How does a small protein grip a greasy patch bordered by charges? This site on a PIN domain-containing protein from Leptospira presents leucines, isoleucines and a phenylalanine among lysines, acidic side chains and a loop with accessible backbone. A binder has to cover the hydrocarbon while leaving the polar groups either water or a new partner.

The target sequence: MKVYLSASFLVPLLQSDKKETIKNLLLTSIDSNTRFFTSVYSIHLVFTILGVVSAEKKKMILRNLEDLTDQIFPISMNEIRSELLLSEGLGLEQVSALNEGMDVFYHYGKDEFLNHPLLKIRNFLRETN

The starting design, a helical minibinder of 66 residues: SGEERERMRERVRKNKRLLKKLEKFHAFFAAFSTPAEMHSSGMVFFRRRIRNTQEAIAELEGILGI

Backbone model:
């Protein structure tokens, strides 16, 4: 199973005040066959959301994301064109996940994504009490 | 039997992949945790699962003689 880690999922994990329930849900989902991925766009979004963060902390985040994932995808004009042509309201992270053949997209938030037949959305906020 | 030993070798490979992932996630959380958060139930659970996986590998390798 190939899992895309979105910025909305990664930011709560980095801030540590978003909580034991996410850690526990994630821990029960890790198995020998699950592979984790993200993209350079998601990393950019993480740094944008976190705001003022030292260069040393950014390097640490990047190193840990590189270790955690099997691959960090580049974003090309193909992803940008796909985002513009799709009338489904998919964002660039979801387009990247679809183009790279991901099975599941990890999210944390109140926003609801449009489902795509080839990309399951897992919203960890909806799985918490 | 030869089939049983091959099943055990596959279980070792699976457990080693799982251990690597658990260690990477634990390191990820540890890198961004306060000292108090390192003792949270989620972190304790990660460490227990890592230990249990290590023990499963050691047991299987002992049976296989490797």
């Amino acid at each position: 199973m190939k899992v895309y880690l979105s910025a909305s999922f990664l930011v709560p994990l980095l801030q540590s005040d978003k909580k034991e329930t996410i850690k526990n849900l994630l821990l029960t989902s890790i198995d020998s066959n699950t592979r984790f991925f993200t993209s350079v766009y998601s990393i950019h979004l993480v740094f944008t959301i976190l705001g003022v963060v030292s260069a040393e902390k950014k390097k640490m985040i990047l190193r840990n994301l590189e270790d955690l994932t099997d691959q960090i995808f580049p974003i090309s004009m193909n992803e940008i064109r796909s985002e513009l042509l799709l009338s489904e309201g998919l964002g660039l992270e979801q387009v990247s996940a679809l183009n790279e053949g991901m099975d599941v997209f990890y999210h944390y938030g109140k926003d609801e994504f449009l489902n795509h037949p080839l990309l399951k959305i897992r919203n960890f906020l909806r799985e918490t009490n | 039997s030869g089939e049983e030993r091959e099943r055990m070798r596959e279980r070792v490979r699976k457990n080693k992949r799982l251990l690597k992932k658990l260690e990477k996630f634990h390191a990820f959380f540890a890198a961004f945790s306060t000292p108090a958060e390192m003792h949270s139930s989620g972190m304790v659970f990660f460490r227990r699962r890592i230990r249990n996986t290590q023990e499963a590998i050691a047991e299987l390798e002992g049976i296989l003689g490797i």

Every structure and binding effect described here is computed, not measured. Each round edits the binder and is judged against the best design so far, on which it is built.

What happens with phenylalanine 25 to isoleucine plus glycine 42 to serine? Phe25, in helix 1, rests against target Leu26, Ile30, Phe36 and Leu68. Gly42, in helix 3, hydrogen-bonds through its backbone to target Glu20.

Prediction: The pair ranks higher, and both edits are kept. Ile25 retains only target Ile30 and Phe36. Ser42 keeps the backbone bond, adds a side-chain bond to target Glu20 and meets target Lys23. The hydroxyl may secure this polar edge, but neither edit can be credited alone.

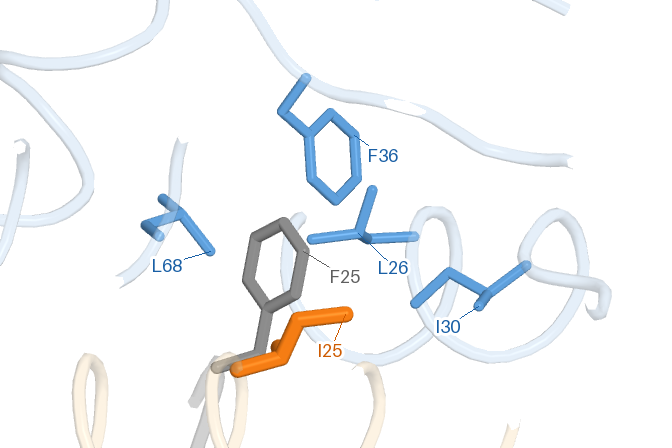
Phenylalanine 25 to isoleucine, with the old side chain gray, the new one orange, and target Leu26, Ile30, Phe36 and Leu68 blue. In every panel, a dashed line is a polar contact in that particular model; the description keeps to bonds found in a majority of the models.

How does alanine 31 to glutamine fare? This helix 1 alanine only grazes target Met60 and Asn64.

Prediction: Computed binding goes down sharply, so alanine stays. Gln31 presses against both residues, perhaps crowding a space suited to a methyl group.

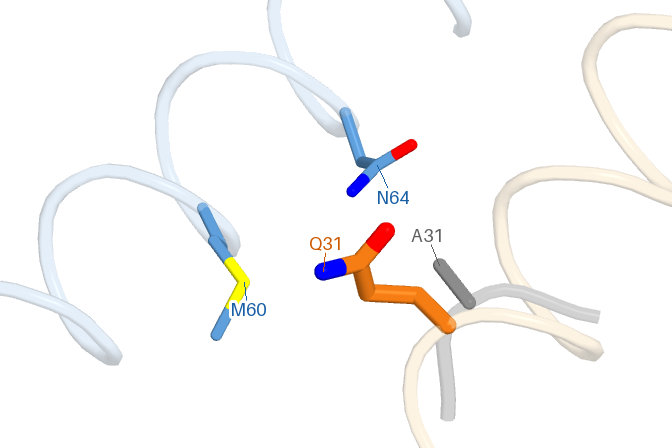
Alanine 31 to glutamine, beside target Met60 and Asn64.

What about phenylalanine 45 to glutamine, in helix 3, where the ring lies against target Leu27?

Prediction: The edit is expected to help and is carried forward. Gln45 hardly reaches that leucine, while binder Ser41 bonds to target Glu20 through its backbone instead of its side chain. These contacts do not readily explain the gain.

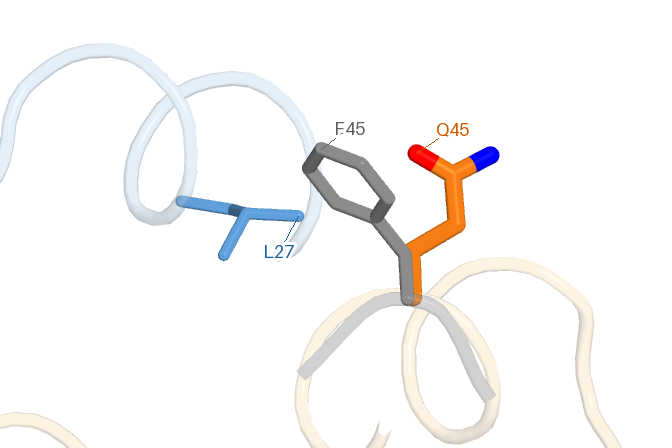
Phenylalanine 45 to glutamine, beside target Leu27.

What does an added hydroxyl do in phenylalanine 32 to tyrosine? The helix 1 ring sits among target Leu14, Met60, Ile61 and Asn64.

Prediction: The design ranks far lower and is dropped. Tyr32 hydrogen-bonds to target Asn64 and, through its backbone, to target Lys19, but leaves target Met60 and Ile61. Accommodating the hydroxyl probably draws the ring out of its greasy seat.

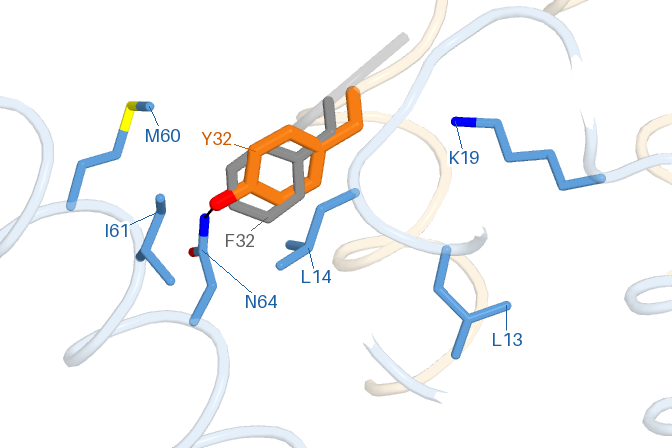
Phenylalanine 32 to tyrosine, among target Leu14, Lys19, Met60, Ile61 and Asn64.

Where does lysine 24 to histidine rank? In the best design so far, this helix 1 lysine just brushes target Asp67 and Leu68.

Prediction: It ranks lower, and lysine remains. His24 leans on target Asp67 and bonds to its backbone, while binder Phe32 trades target Asn64 for Lys57 and binder Ser41 loses its backbone bond. The local gain may not repay those shifts.

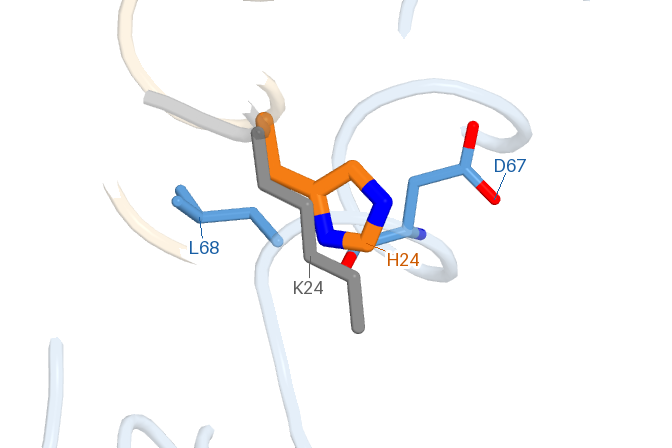
Lysine 24 to histidine, near target Asp67 and Leu68.

What follows from lysine 21 to leucine? From helix 1, Lys21 touches target Ser32 and Thr34 and hydrogen-bonds to the backbone of each.

Prediction: Computed binding goes up, and leucine is adopted. It covers target Ile30, Thr34 and Phe36, and binder Leu22 also reaches that isoleucine. Burying hydrocarbon here is probably worth more than hydrogen bonds for which water competes.

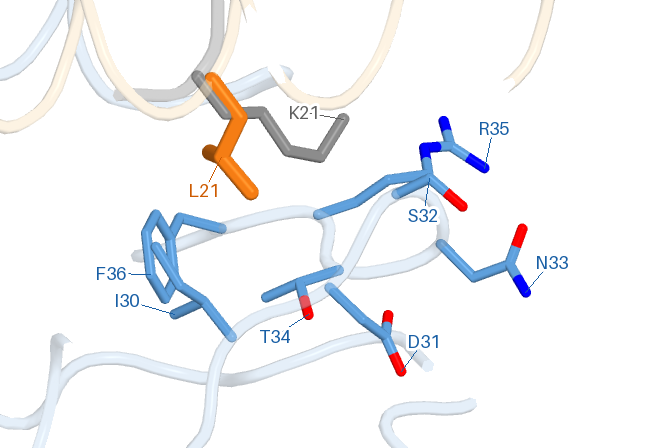
Lysine 21 to leucine, with target Ile30, Ser32, Thr34 and Phe36.

How about arginine 17 to proline, at a helix 1 position that skims target Ser32 and Asn33?

Prediction: This is expected to hurt badly and is discarded. The binder can no longer be placed reliably on the target. Proline lacks the amide hydrogen that a helix uses, so it may disrupt helix 1.

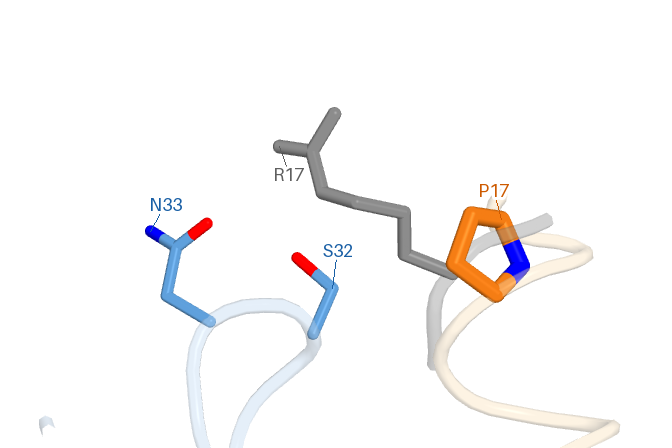
Arginine 17 to proline, with target Ser32 and Asn33.

What comes of phenylalanine 46 to isoleucine? This helix 3 ring contacts target Lys23 and Leu27.

Prediction: The variant ranks higher and becomes the best design so far. Ile46 holds only the leucine. Binder Phe28 gains target Leu14, and binder Phe29 exchanges target Leu13 for Leu27, suggesting that the smaller side chain lets neighbouring rings settle.

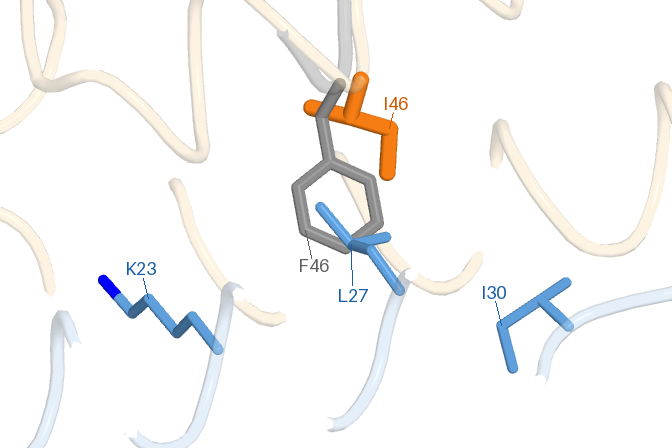
Phenylalanine 46 to isoleucine, near target Lys23, Leu27 and Ile30.

What if a round combines phenylalanine 28 to glycine with serine 40 to aspartate? Phe28, in helix 1, nestles among target Leu13, Leu14, Asn64, Leu65 and Leu68. Ser40, in a loop, hydrogen-bonds to target Glu20.

Prediction: Computed binding goes down, and neither edit is kept. Gly28 has only a faint contact with target Asn64, and Asp40 puts negative charge beside target Glu20. Lost packing and repulsion could both contribute.

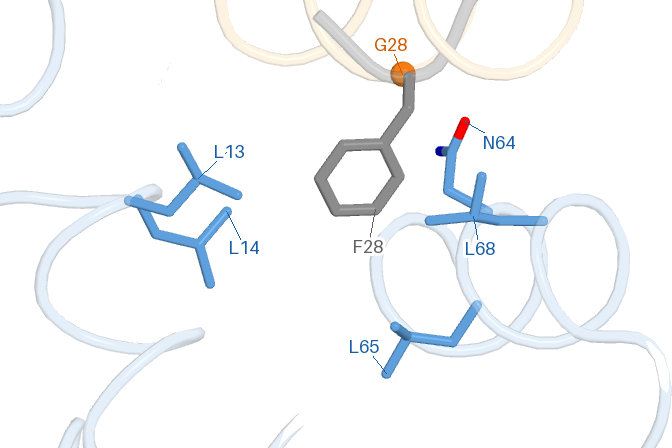
Phenylalanine 28 to glycine, among target Leu13, Leu14, Asn64, Leu65 and Leu68.

What is the effect of glutamine 45 to tyrosine, now that Gln45 rests on target Leu27?

Prediction: The ranking is about the same, so glutamine stays. Tyrosine meets the same leucine, and its ring apparently adds little.

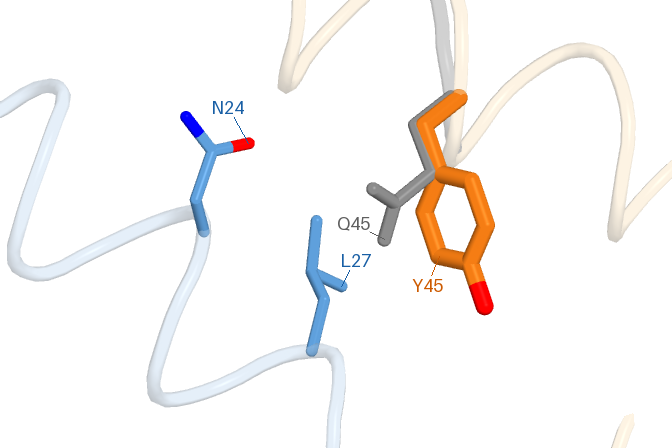
Glutamine 45 to tyrosine, near target Asn24 and Leu27.

How does helix 1 respond to leucine 21 to proline with leucine 22 to phenylalanine? Leu21 covers target Ile30, Thr34 and Phe36, while Leu22 now only grazes that isoleucine.

Prediction: The pair ranks far lower, and both leucines remain. Pro21 keeps only target Ile30, while Phe22 reaches target Leu27 and Ile30. Helix distortion by proline is plausible, although this round cannot separate the edits.

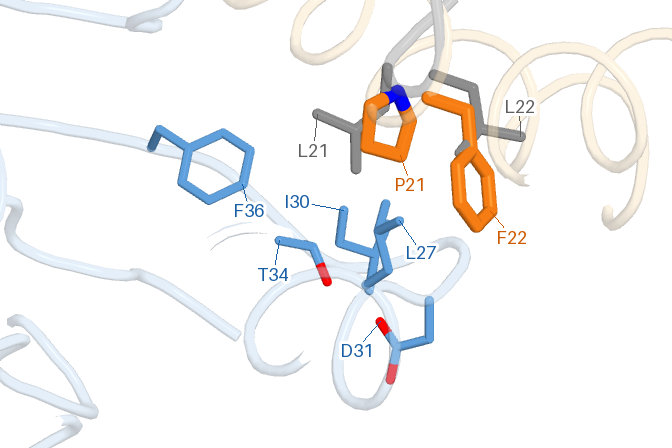
Leucine 21 to proline and leucine 22 to phenylalanine, with target Leu27, Ile30, Thr34 and Phe36.

What does glutamine 45 to leucine do, replacing the amide beside target Leu27 with hydrocarbon?

Prediction: Computed binding holds roughly steady, and glutamine is retained. Leu45 makes the same contact, so polarity seems to matter little here.

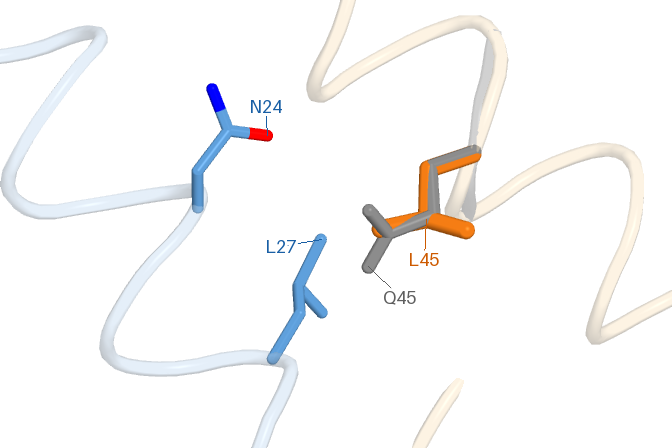
Glutamine 45 to leucine, near target Asn24 and Leu27.

What about serine 40 to lysine, where the loop serine hydrogen-bonds to target Glu20?

Prediction: Little change is expected, and serine stays. Lys40 lies against the glutamate without forming a salt bridge. Nearby opposite charges need not pay off, perhaps because water screens them.

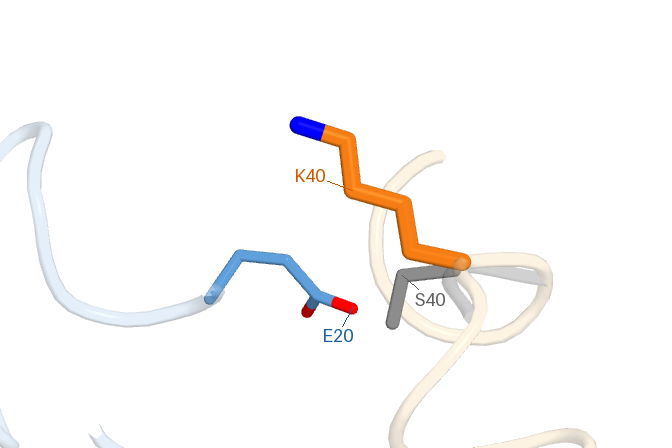
Serine 40 to lysine, beside target Glu20.

How do phenylalanine 32 to aspartate and serine 42 to arginine fare together? Phe32 now contacts target Leu14, Lys57, Met60, Ile61 and Asn64, with a backbone bond to target Lys19. Ser42 bonds to target Glu20 and touches target Lys23.

Prediction: Computed binding goes down steeply, and both edits are dropped. Asp32 scarcely reaches target Leu14 and Met60. Arg42 forms a salt bridge with target Glu20 but brings positive charge close to target Lys23. A carboxylate facing hydrocarbon is probably costly, and the arginine may add to the cost.

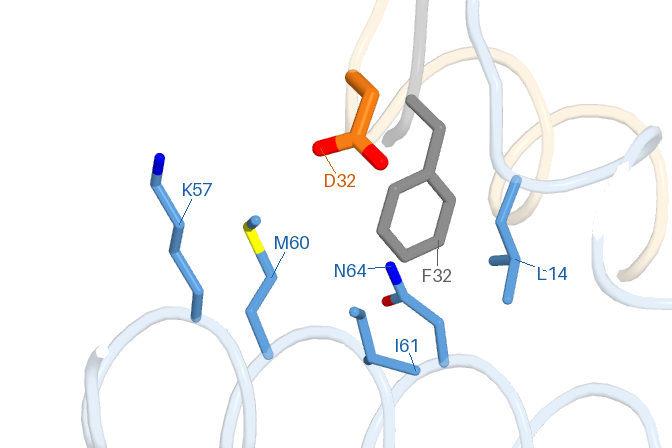
Phenylalanine 32 to aspartate, among target Leu14, Lys57, Met60, Ile61 and Asn64.

What happens when serine 40 to glycine removes the hydroxyl bonded to target Glu20?

Prediction: The design ranks about level and is not adopted. Gly40 makes only glancing contact, suggesting that this hydrogen bond is dispensable.

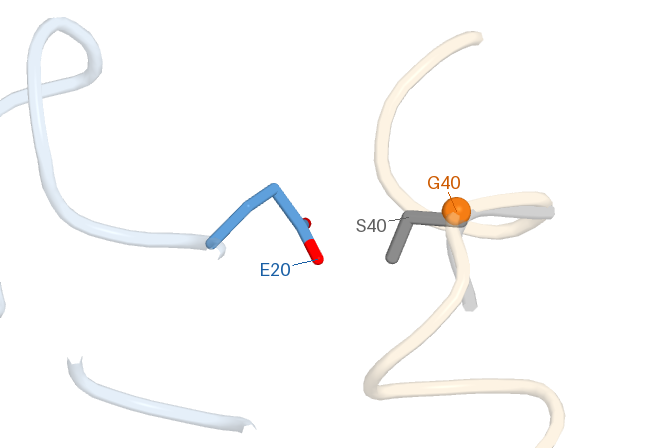
Serine 40 to glycine, beside target Glu20.

Where does lysine 14 to alanine land? This helix 1 lysine lightly brushes target Ser32.

Prediction: Computed binding is essentially unchanged, and lysine stays. Alanine is similarly peripheral, which likely explains the result, although binder Arg17 gains a hydrogen bond to target Asn33.

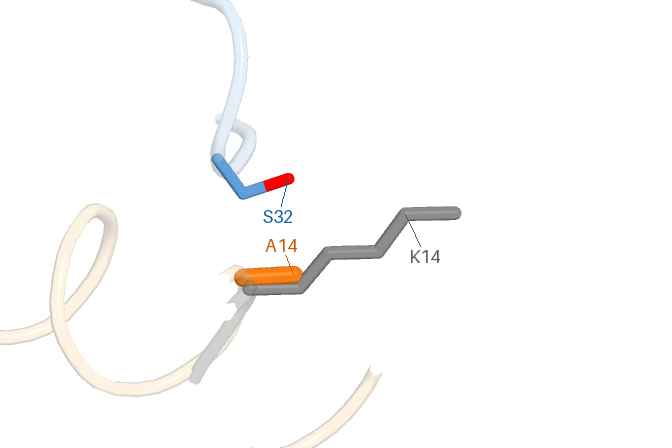
Lysine 14 to alanine, near target Ser32.

What results from lysine 14 to serine with phenylalanine 28 to isoleucine? Lys14 skims target Ser32, while Phe28 spans target Leu13, Leu14, Asn64, Leu65 and Leu68.

Prediction: The combination is expected to hurt and is set aside. Ser14 hydrogen-bonds to target Ser32, but Ile28 keeps only target Asn64 and Leu68, and binder Ile25 loses its packing. Since alanine is tolerated at position 14, the missing ring is the likelier cause, though it is not tested alone.

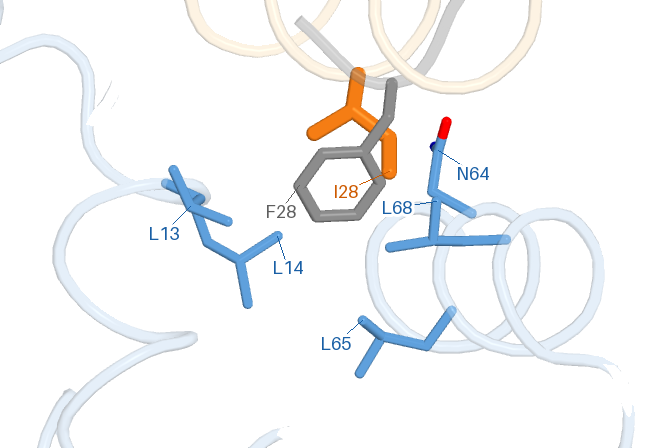
Phenylalanine 28 to isoleucine, among target Leu13, Leu14, Asn64, Leu65 and Leu68.

The overall best design carries Leu21, Ile25, Ser42, Gln45 and Ile46. It ranks far higher than the start, and its interface is predicted with confidence.

Its sequence: SGEERERMRERVRKNKRLLKLLEKIHAFFAAFSTPAEMHSSSMVQIRRRIRNTQEAIAELEGILGI

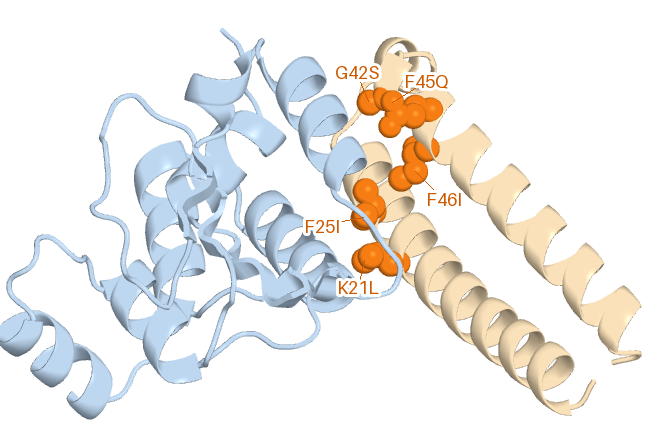
The final complex, with the target pale blue, the binder pale orange and side chains that differ from the start as orange spheres.

What does this target want from a binder? The predictions favor a hydrophobic face on helix 1, with aliphatic Leu21 and Ile25 over target Ile30 and Phe36, Phe28 in the target's leucine cluster, Phe29 on target Leu26 and Leu27, and Phe32 against target Met60 and Ile61. On helix 3, they favor isoleucine over phenylalanine at position 46, alongside a small polar Ser42 at target Glu20 and the unedited Arg49, which bonds to target backbone. Binder positions 14, 40 and 45 allow some variety, although glutamine outranks phenylalanine at 45.

The predictions also favor keeping binder position 31 small and lysine over histidine at 24. They argue against proline within helix 1 and a hydroxyl on the ring at 32. Less certainly, because the evidence comes from paired edits, they discourage shrinking binder Phe28, putting a charge at 32, or setting like charges beside target Glu20 and Lys23.